Researcher: How does a small helical binder grip a surface that mixes greasy and aromatic side chains with charges and exposed backbone? That is the problem posed by this site on a DUF4177 domain-containing protein from Alphaproteobacteria.

The target sequence is: MPLYEYKVLPAPTRGRKAPGVKTPEARFALGVEDLLNDMARAGWEYLRTDILPSEERQGLTSTHTVYRSVAVFRREVMVPGTDQTTAADTTPDAAPLPPRSSDMIEID

The starting minibinder, our first template, is: PTEEEVREILDLARERGLGPPADYFEPFFRAALAEGGSFDNVPMTDQQMGNFFLFYFDMKQELRKKRAAAQ

Computed backbone of the complex, before any changes:
């Protein structure tokens, strides 16, 4: 059975600017797509979105429930039982600016 | 969005145990419907936009999966 590790990211608060994309929802959709594709290139599989309650206090006796949408990703652990760790080798935590190498060869 | 799409999304969310967030996000949908189906004039903070649009997009995807599975 493969081992998984998980990463949870909050909803982005900014969309991506693109020519001809003017509405906030369309720019937000581009930003989400960029996040998903960047994570996929780093080996993270998008798993699901979760909607989580967060109780935030307002004033002394008031509580205000907000809902946070988060994107959940998973990745298989690449070292299946050896004592050697390679995490420092291939785990970019911050997505670096990739070159424009969209050399994906997708048959489908 | 259309009124039918909003209703289907909210119903699906409630079926999936997401009733309280569906109630929380419903006013944003209704404001868009009152503005001719556009979110351009719906007032939201940046955090509200992120939380709402990710919810909306996720529910749209789940609705499409539900329809494909029923095929």
């Amino acid at each position: 059975m493969p081992l998984y590790e998980y990463k949870v990211l909050p909803a982005p608060t900014r969309g991506r600017k693109a020519p001809g994309v003017k509405t906030p929802e369309a720019r937000f959709a581009l930003g989400v797509e960029d996040l998903l594709n960047d994570m996929a290139r780093a080996g993270w599989e998008y798993l699901r979105t979760d909607i989580l309650p967060s109780e935030e206090r307002q004033g002394l006796t008031s509580t205000h429930t907000v809902y946070r949408s988060v994107a959940v990703f998973r990745r298989e652990v690449m070292v299946p039982g050896t004592d050697q760790t390679t995490a420092a080798d291939t785990t970019p935590d911050a997505a670096p600016l990739p070159p424009r190498s969209s050399d994906m060869i997708e048959i489908d | 969005p259309t009124e039918e799409e909003v209703r289907e999304i909210l119903d699906l969310a409630r079926e999936r145990g997401l009733g309280p967030p569906a109630d929380y996000f419903e006013p944003f949908f209704r404001a868009a419907l009152a503005e001719g189906g556009s979110f351009d004039n719906v007032p939201m903070t940046d955090q509200q936009m992120g939380n709402f649009f990710l919810f909306y997009f996720d529910m749209k995807q789940e609705l499409r999966k539900k329809r494909a599975a029923a095929q």

Modeller: The structures and binding effects here are model predictions, so experiments might show something different.

Researcher: The first candidate takes the binder's aspartate 46 to glutamate and phenylalanine 57 to valine, both in helix 3. Asp46 grazes the target's Thr13; Phe57 rests on its Glu25, Phe28 and Ala29. Does this cost us binding?

Modeller: Yes, the predicted loss is large, with no reliable pose. Valine may be too short to reach that patch, though either mutation could be responsible.

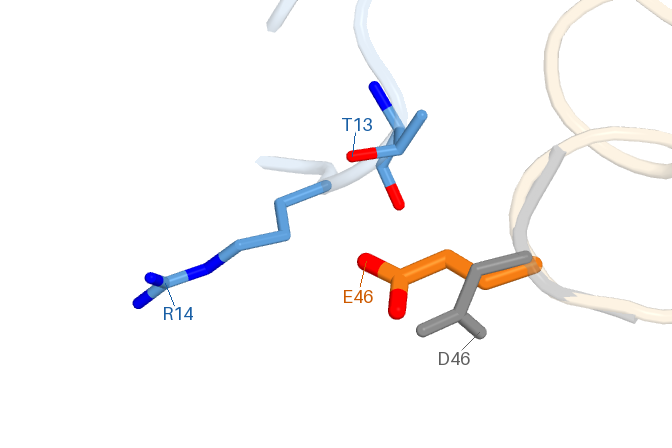
Aspartate 46 to glutamate near the target's Thr13 and Arg14, with the old side chain gray, the new one orange and target residues blue. In every panel, a dashed line is a polar contact in that particular model; the text goes by what most predictions agree on, which may be fewer bonds.

Researcher: In helix 2, Pro21 and Phe25 both contact the target's Tyr67, and Pro21 also meets its Ile51. Would proline 21 to methionine with phenylalanine 25 to leucine bind any differently?

Modeller: Yes, far more weakly in the model, which cannot place the binder confidently. Two rigid rings may cradle the tyrosine better than flexible chains.

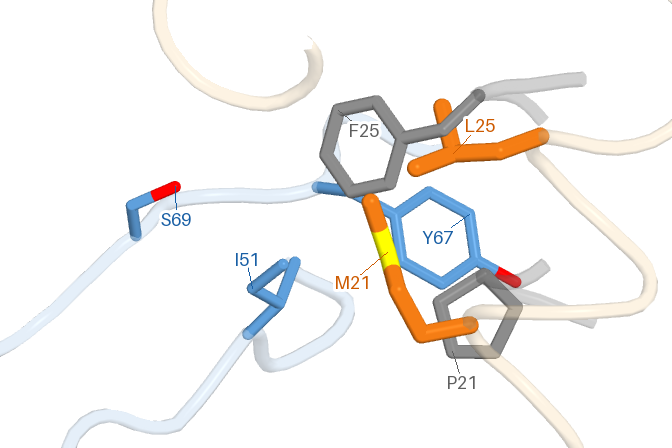
Proline 21 to methionine and phenylalanine 25 to leucine, beside the target's Ile51 and Tyr67.

Researcher: Can I safely order aspartate 40 to methionine with leucine 54 to asparagine? Loop residue Asp40 brushes the target's Thr23 and Pro24; Leu54, in helix 3, nestles among its Ala11, Phe28, Thr49, Ser69 and Val70.

Modeller: No, predicted binding drops steeply, without a convincing pose. Burying a polar amide in that largely greasy pocket is a plausible cause.

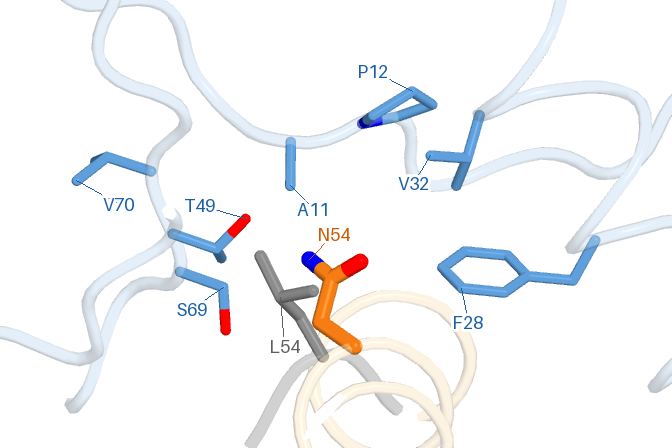
Leucine 54 to asparagine amid the target's Ala11, Phe28, Thr49 and Val70.

Researcher: In helix 3, Asn51 contacts the target's Arg68 and hydrogen-bonds with its Ser69, while Asp58 touches its Thr49. Do asparagine 51 to aspartate and aspartate 58 to histidine cost anything?

Modeller: No, predicted binding improves, and this becomes the template. Asp51 keeps the hydrogen bonds and adds a salt bridge to Arg68; His58 stays against Thr49. The charge pair probably helps, though the mutations arrive together.

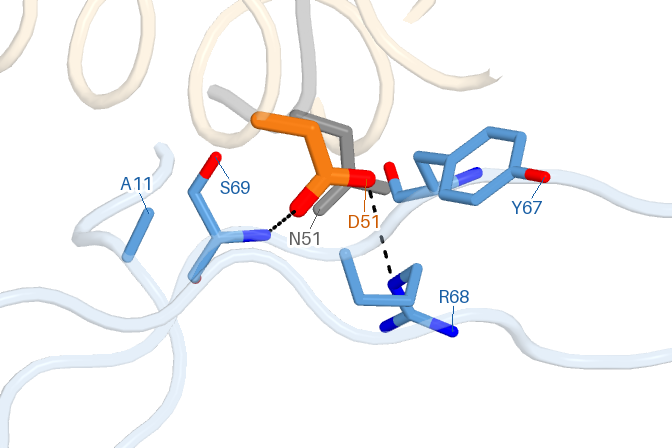
Asparagine 51 to aspartate beside the target's Arg68 and Ser69.

Researcher: Would tyrosine 56 to arginine with glutamine 61 to serine change binding? Both lie in helix 3, Tyr56 without a steady partner and Gln61 against the target's Met104.

Modeller: Yes, it is predicted to weaken greatly. Arg56 just skims the target's Glu25, Ser61 holds nothing, and the binder shifts, losing Phe57's contacts. Tyr56 might support the binder's own fold.

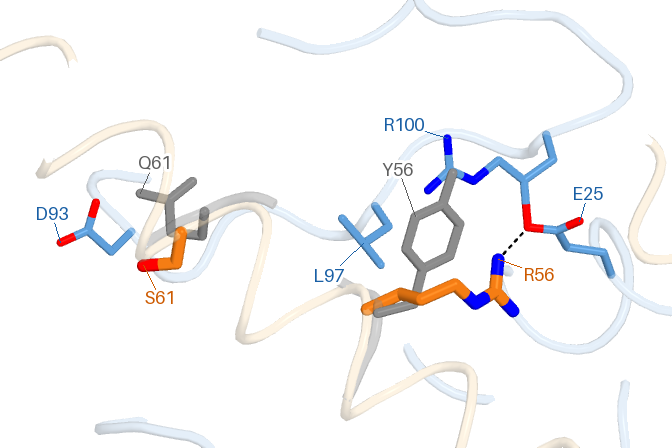
Tyrosine 56 to arginine and glutamine 61 to serine, with the target's Glu25, Leu97 and Arg100.

Researcher: Can I order glycine 50 to leucine with phenylalanine 55 to leucine? In helix 3, Gly50 lies lightly against the target's Ala11, Pro12 and Phe28, and Phe55 covers its Ile51.

Modeller: No, expect a large loss; no dependable pose emerges. Glycine may allow a close approach that leucine blocks, and the smaller residue at 55 could also hurt.

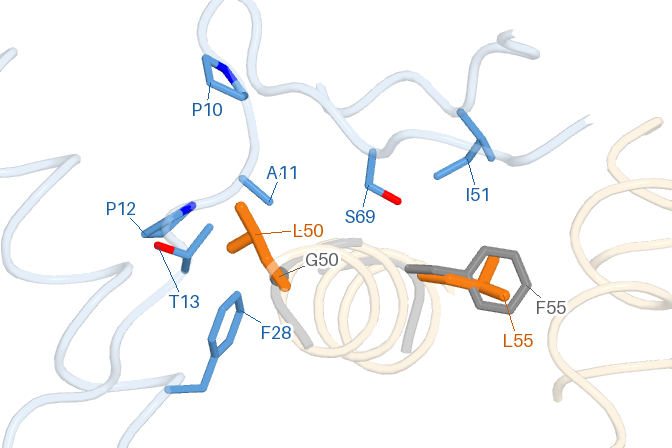
Glycine 50 to leucine and phenylalanine 55 to leucine, near the target's Ala11, Pro12, Phe28 and Ile51.

Researcher: Is there a cost to glutamine 48 to aspartate with aspartate 51 to asparagine? Gln48, in helix 3, has no lasting target contact; Asp51 pairs with the target's Arg68 and Ser69.

Modeller: Yes, a large one in the prediction. Asp48 finds no partner. Asn51 keeps the Ser69 bonds, but the salt bridge goes, as does the binder's Gln47 hydrogen bond to Arg68. That suggests the charge at 51 matters, without isolating it.

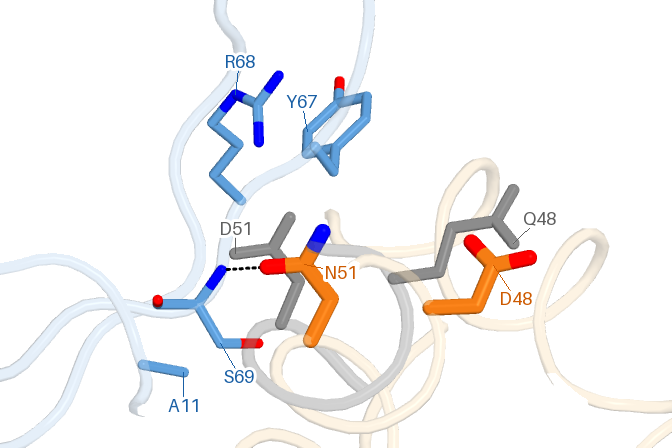
Glutamine 48 to aspartate and aspartate 51 to asparagine, with the target's Arg68 and Ser69.

Researcher: Leu54 and Phe57 flank the target's Phe28. Would leucine 54 to methionine with phenylalanine 57 to methionine bind differently?

Modeller: Yes, more strongly by prediction, so both enter the template. Met54 keeps the pocket contacts except Val70; Met57 retains the target's Phe28 and Ala29 and trades Glu25 for Ile107. Flexible hydrophobic chains may fit this uneven surface better.

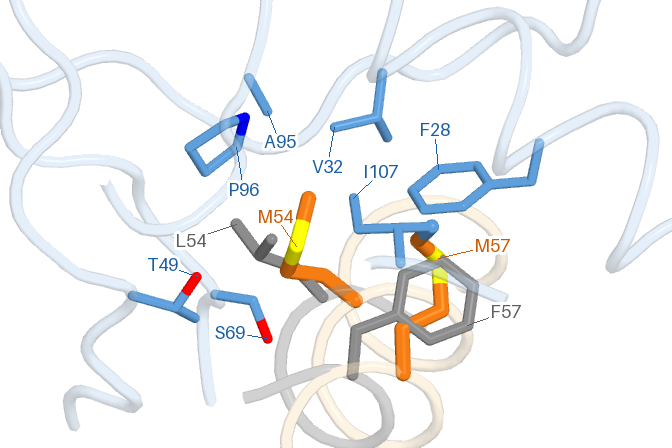
Leucine 54 to methionine and phenylalanine 57 to methionine, around the target's Phe28, Thr49 and Ile107.

Researcher: Can I order phenylalanine 39 to isoleucine with glutamate 62 to tyrosine? Loop residue Phe39 leans on the target's Glu25; Glu62, in helix 3, has no steady partner.

Modeller: No, modelled binding falls sharply. Ile39 touches the target's Pro24 and Glu25, and Tyr62 stays free. Elsewhere, Met57 leaves the target's Phe28 and the binder's Arg64 loses its salt bridge to Asp108, so the harm may be indirect.

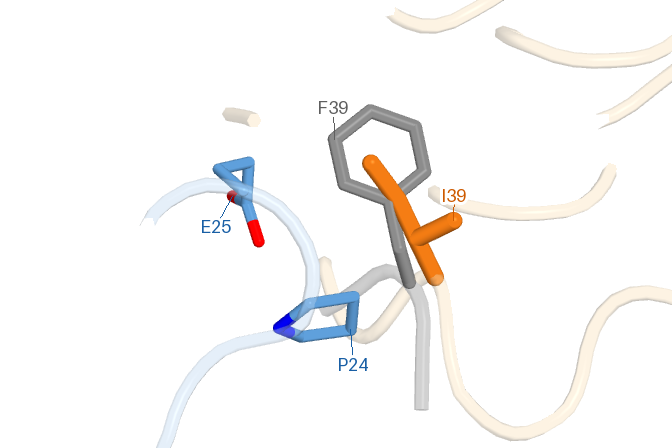
Phenylalanine 39 to isoleucine beside the target's Pro24 and Glu25.

Researcher: Do phenylalanine 25 to valine and aspartate 51 to asparagine cost binding? The old residues hold the target's Tyr67, and its Arg68 and Ser69, respectively.

Modeller: Yes, the computed loss is severe, and the pose is uncertain. Removing a ring and a charge probably loosens two neighbouring holds on one strand.

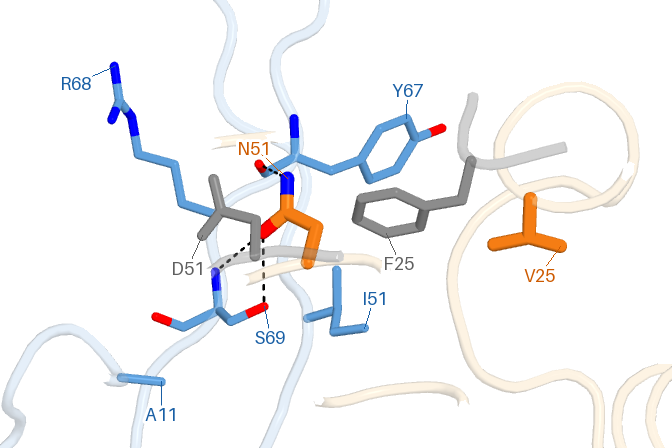
Phenylalanine 25 to valine and aspartate 51 to asparagine, along the target's Tyr67, Arg68 and Ser69.

Researcher: Would proline 21 to isoleucine with methionine 57 to tyrosine make a difference? Pro21 meets the target's Ile51 and Tyr67, and Met57 its Phe28, Ala29 and Ile107.

Modeller: Yes, predicted binding is much weaker. Ile21 keeps both partners, but Tyr57 keeps only Ala29, the pose moves, and the binder's Arg64 salt bridge breaks. A stiff ring with a hydroxyl may fit poorly there.

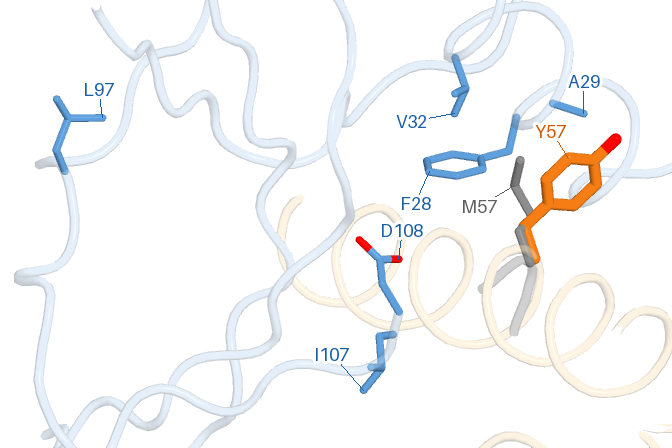
Methionine 57 to tyrosine near the target's Phe28, Ala29 and Ile107.

Researcher: Can I order tyrosine 24 to leucine with glutamate 62 to methionine? Tyr24, in helix 2, spans the target's Val66 and Tyr67; Glu62 makes no steady contact.

Modeller: No, binding is expected to drop. Leu24 reaches only Tyr67, and Met62 engages nothing. The broad ring probably covers the strand better.

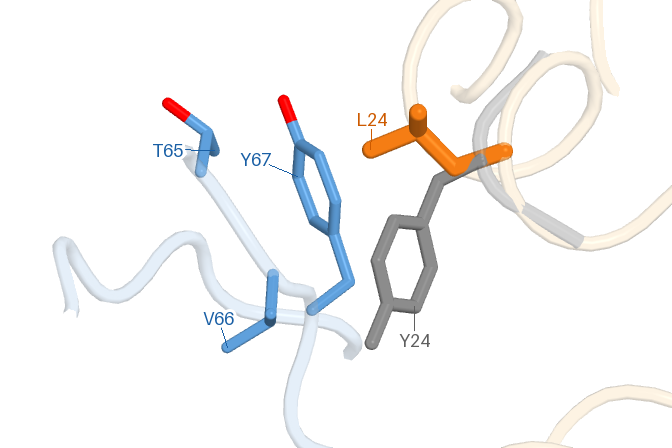
Tyrosine 24 to leucine beside the target's Val66 and Tyr67.

Researcher: Pro20, in helix 2, touches the target's Tyr67, and Asp40 grazes its Pro24. Do proline 20 to glutamate and aspartate 40 to glutamate cost anything?

Modeller: No, the model shows a gain, making this the template. Glu20 adds a hydrogen bond to Tyr67. Glu40 settles on Pro24 and forms a salt bridge with the target's Arg27, presumably through its extra reach. The binder's Met49 also picks up the target's Thr13. Either mutation could carry the gain.

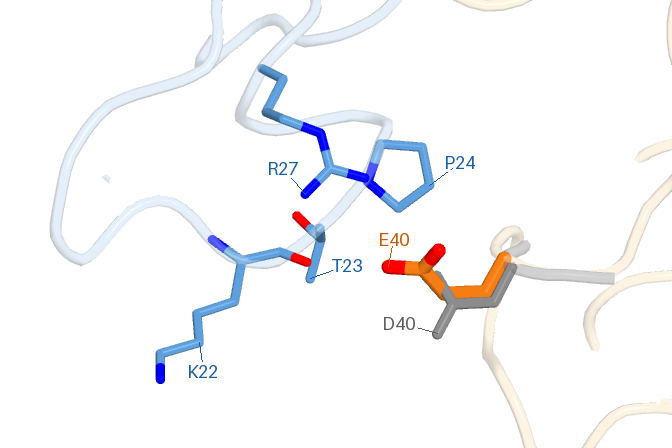
Aspartate 40 to glutamate near the target's Pro24 and Arg27.

Researcher: Would phenylalanine 25 to serine with glutamine 47 to asparagine alter binding? Phe25 rests on the target's Tyr67, and Gln47, in helix 3, hydrogen-bonds to its Arg68.

Modeller: Yes, it is far weaker in the prediction, with no trustworthy pose. Serine offers little packing surface, and asparagine may fall short of Arg68.

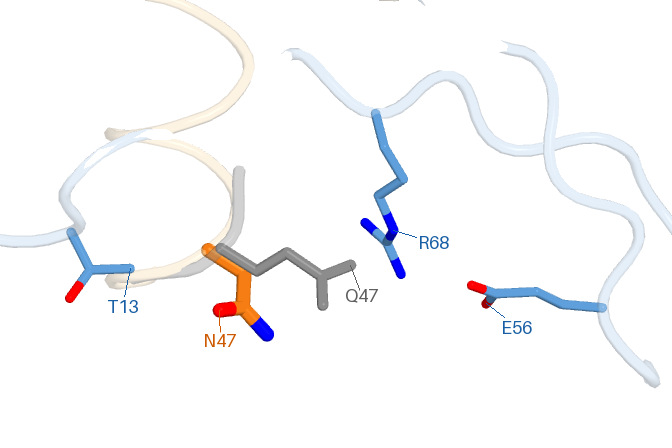
Glutamine 47 to asparagine near the target's Thr13 and Arg68.

Researcher: Can I order methionine 49 to histidine with lysine 60 to histidine? In helix 3, Met49 lies along the target's Thr13 and Arg14, while Lys60 has no regular partner.

Modeller: No, predicted binding declines. His49 swaps that packing for a hydrogen bond to Thr13's backbone, His60 stays free, and Met54 loses a contact with the target's Ala71. The bond may not repay the lost packing.

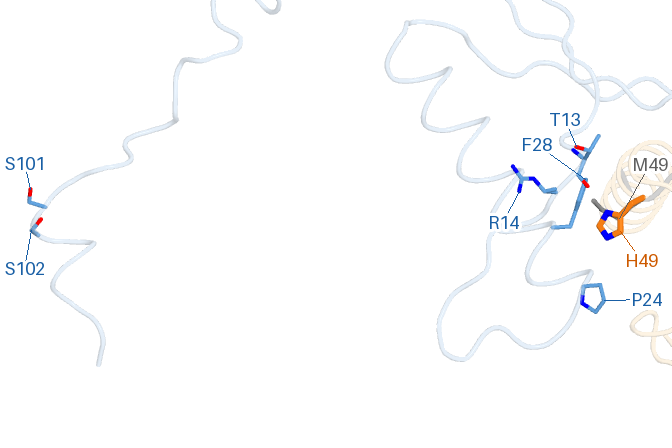
Methionine 49 to histidine beside the target's Thr13 and Arg14.

Researcher: Do proline 21 to arginine and aspartate 46 to glutamate cost binding? Pro21 sits against the target's Ile51 and Tyr67; Asp46 only brushes its Thr13.

Modeller: Yes, heavily in the model, and no clear pose remains. A long, charged chain probably suits that hydrophobic spot poorly, though Glu46 cannot be cleared.

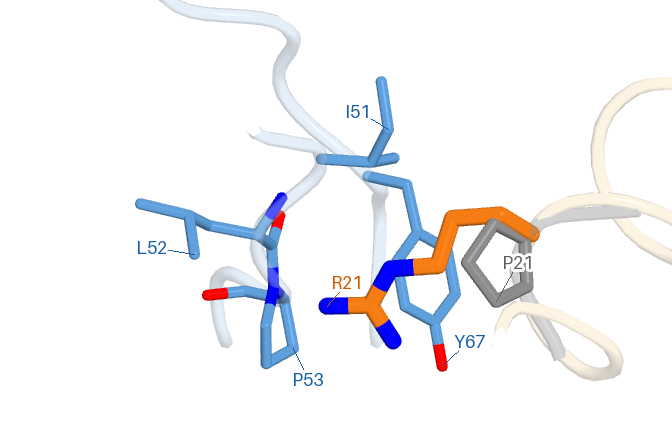
Proline 21 to arginine near the target's Ile51 and Tyr67.

Researcher: Would phenylalanine 25 to tyrosine with methionine 57 to leucine bind differently? Phe25 contacts the target's Tyr67, and Met57 now lies on its Ala29 and Val32.

Modeller: Yes, more weakly, as modelled. Tyr25 keeps its packing and adds a hydrogen bond to Tyr67's backbone; Leu57 touches the target's Phe28, Ala29 and Ile107. These contacts don't explain the loss.

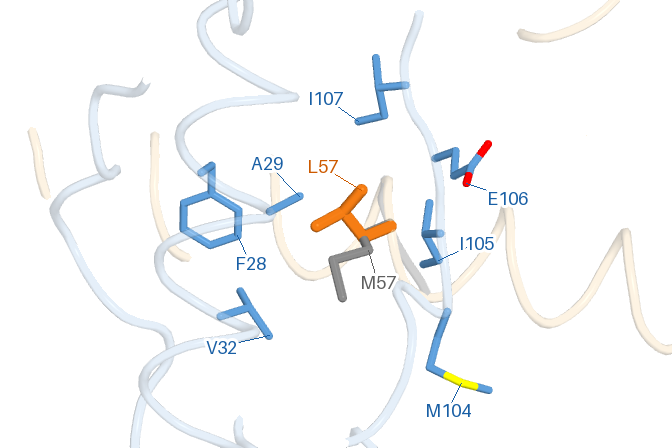
Methionine 57 to leucine among the target's Phe28, Ala29, Val32 and Ile107.

Researcher: Can I order phenylalanine 39 to tyrosine with aspartate 51 to tyrosine? Phe39 touches the target's Glu25, and Asp51 holds its Arg68 and Ser69.

Modeller: No, expect a steep drop, with no credible pose. Tyr51 cannot form the salt bridge and may crowd the strand.

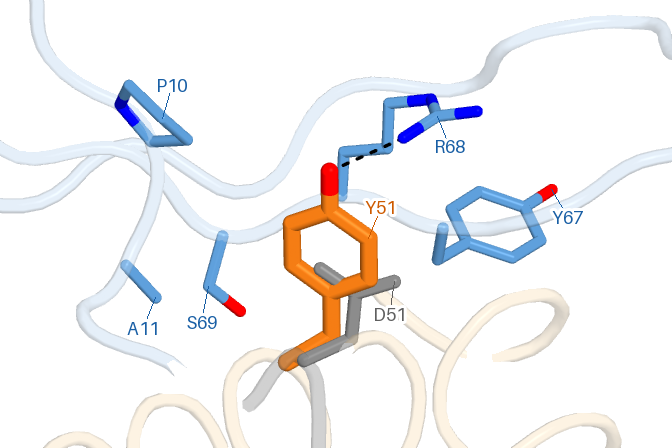
Aspartate 51 to tyrosine beside the target's Arg68 and Ser69.

Researcher: Which design is best overall, and what does this target want?

Modeller: The template carrying Glu20, Glu40, Asp51, Met54, Met57 and His58 is predicted to bind far better than the start, with a confident interface.

Its sequence is: PTEEEVREILDLARERGLGEPADYFEPFFRAALAEGGSFENVPMTDQQMGDFFMFYMHMKQELRKKRAAAQ

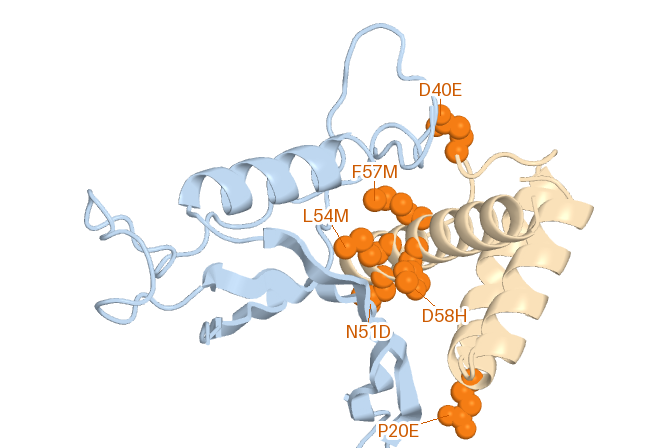
The final complex, with the target pale blue, the binder pale orange and side chains that differ from the start as orange spheres.

Modeller: The predictions favor rings at binder positions 21, 24 and 25 around the target's Tyr67, with Glu20 adding a hydrogen bond. They favor acids at 40 and 51 facing the target's Arg27 and Arg68, supported by Gln47. Flexible methionines suit 49, 54 and 57, while the binder's Phe39, Phe53, Phe55 and His58 supply further packing.

They argue against shrinking Phe25, replacing Pro21, neutralizing Asp51, adding bulk at Gly50 or putting a polar group at 54. Because every candidate pairs two mutations, each single-position preference remains an inference.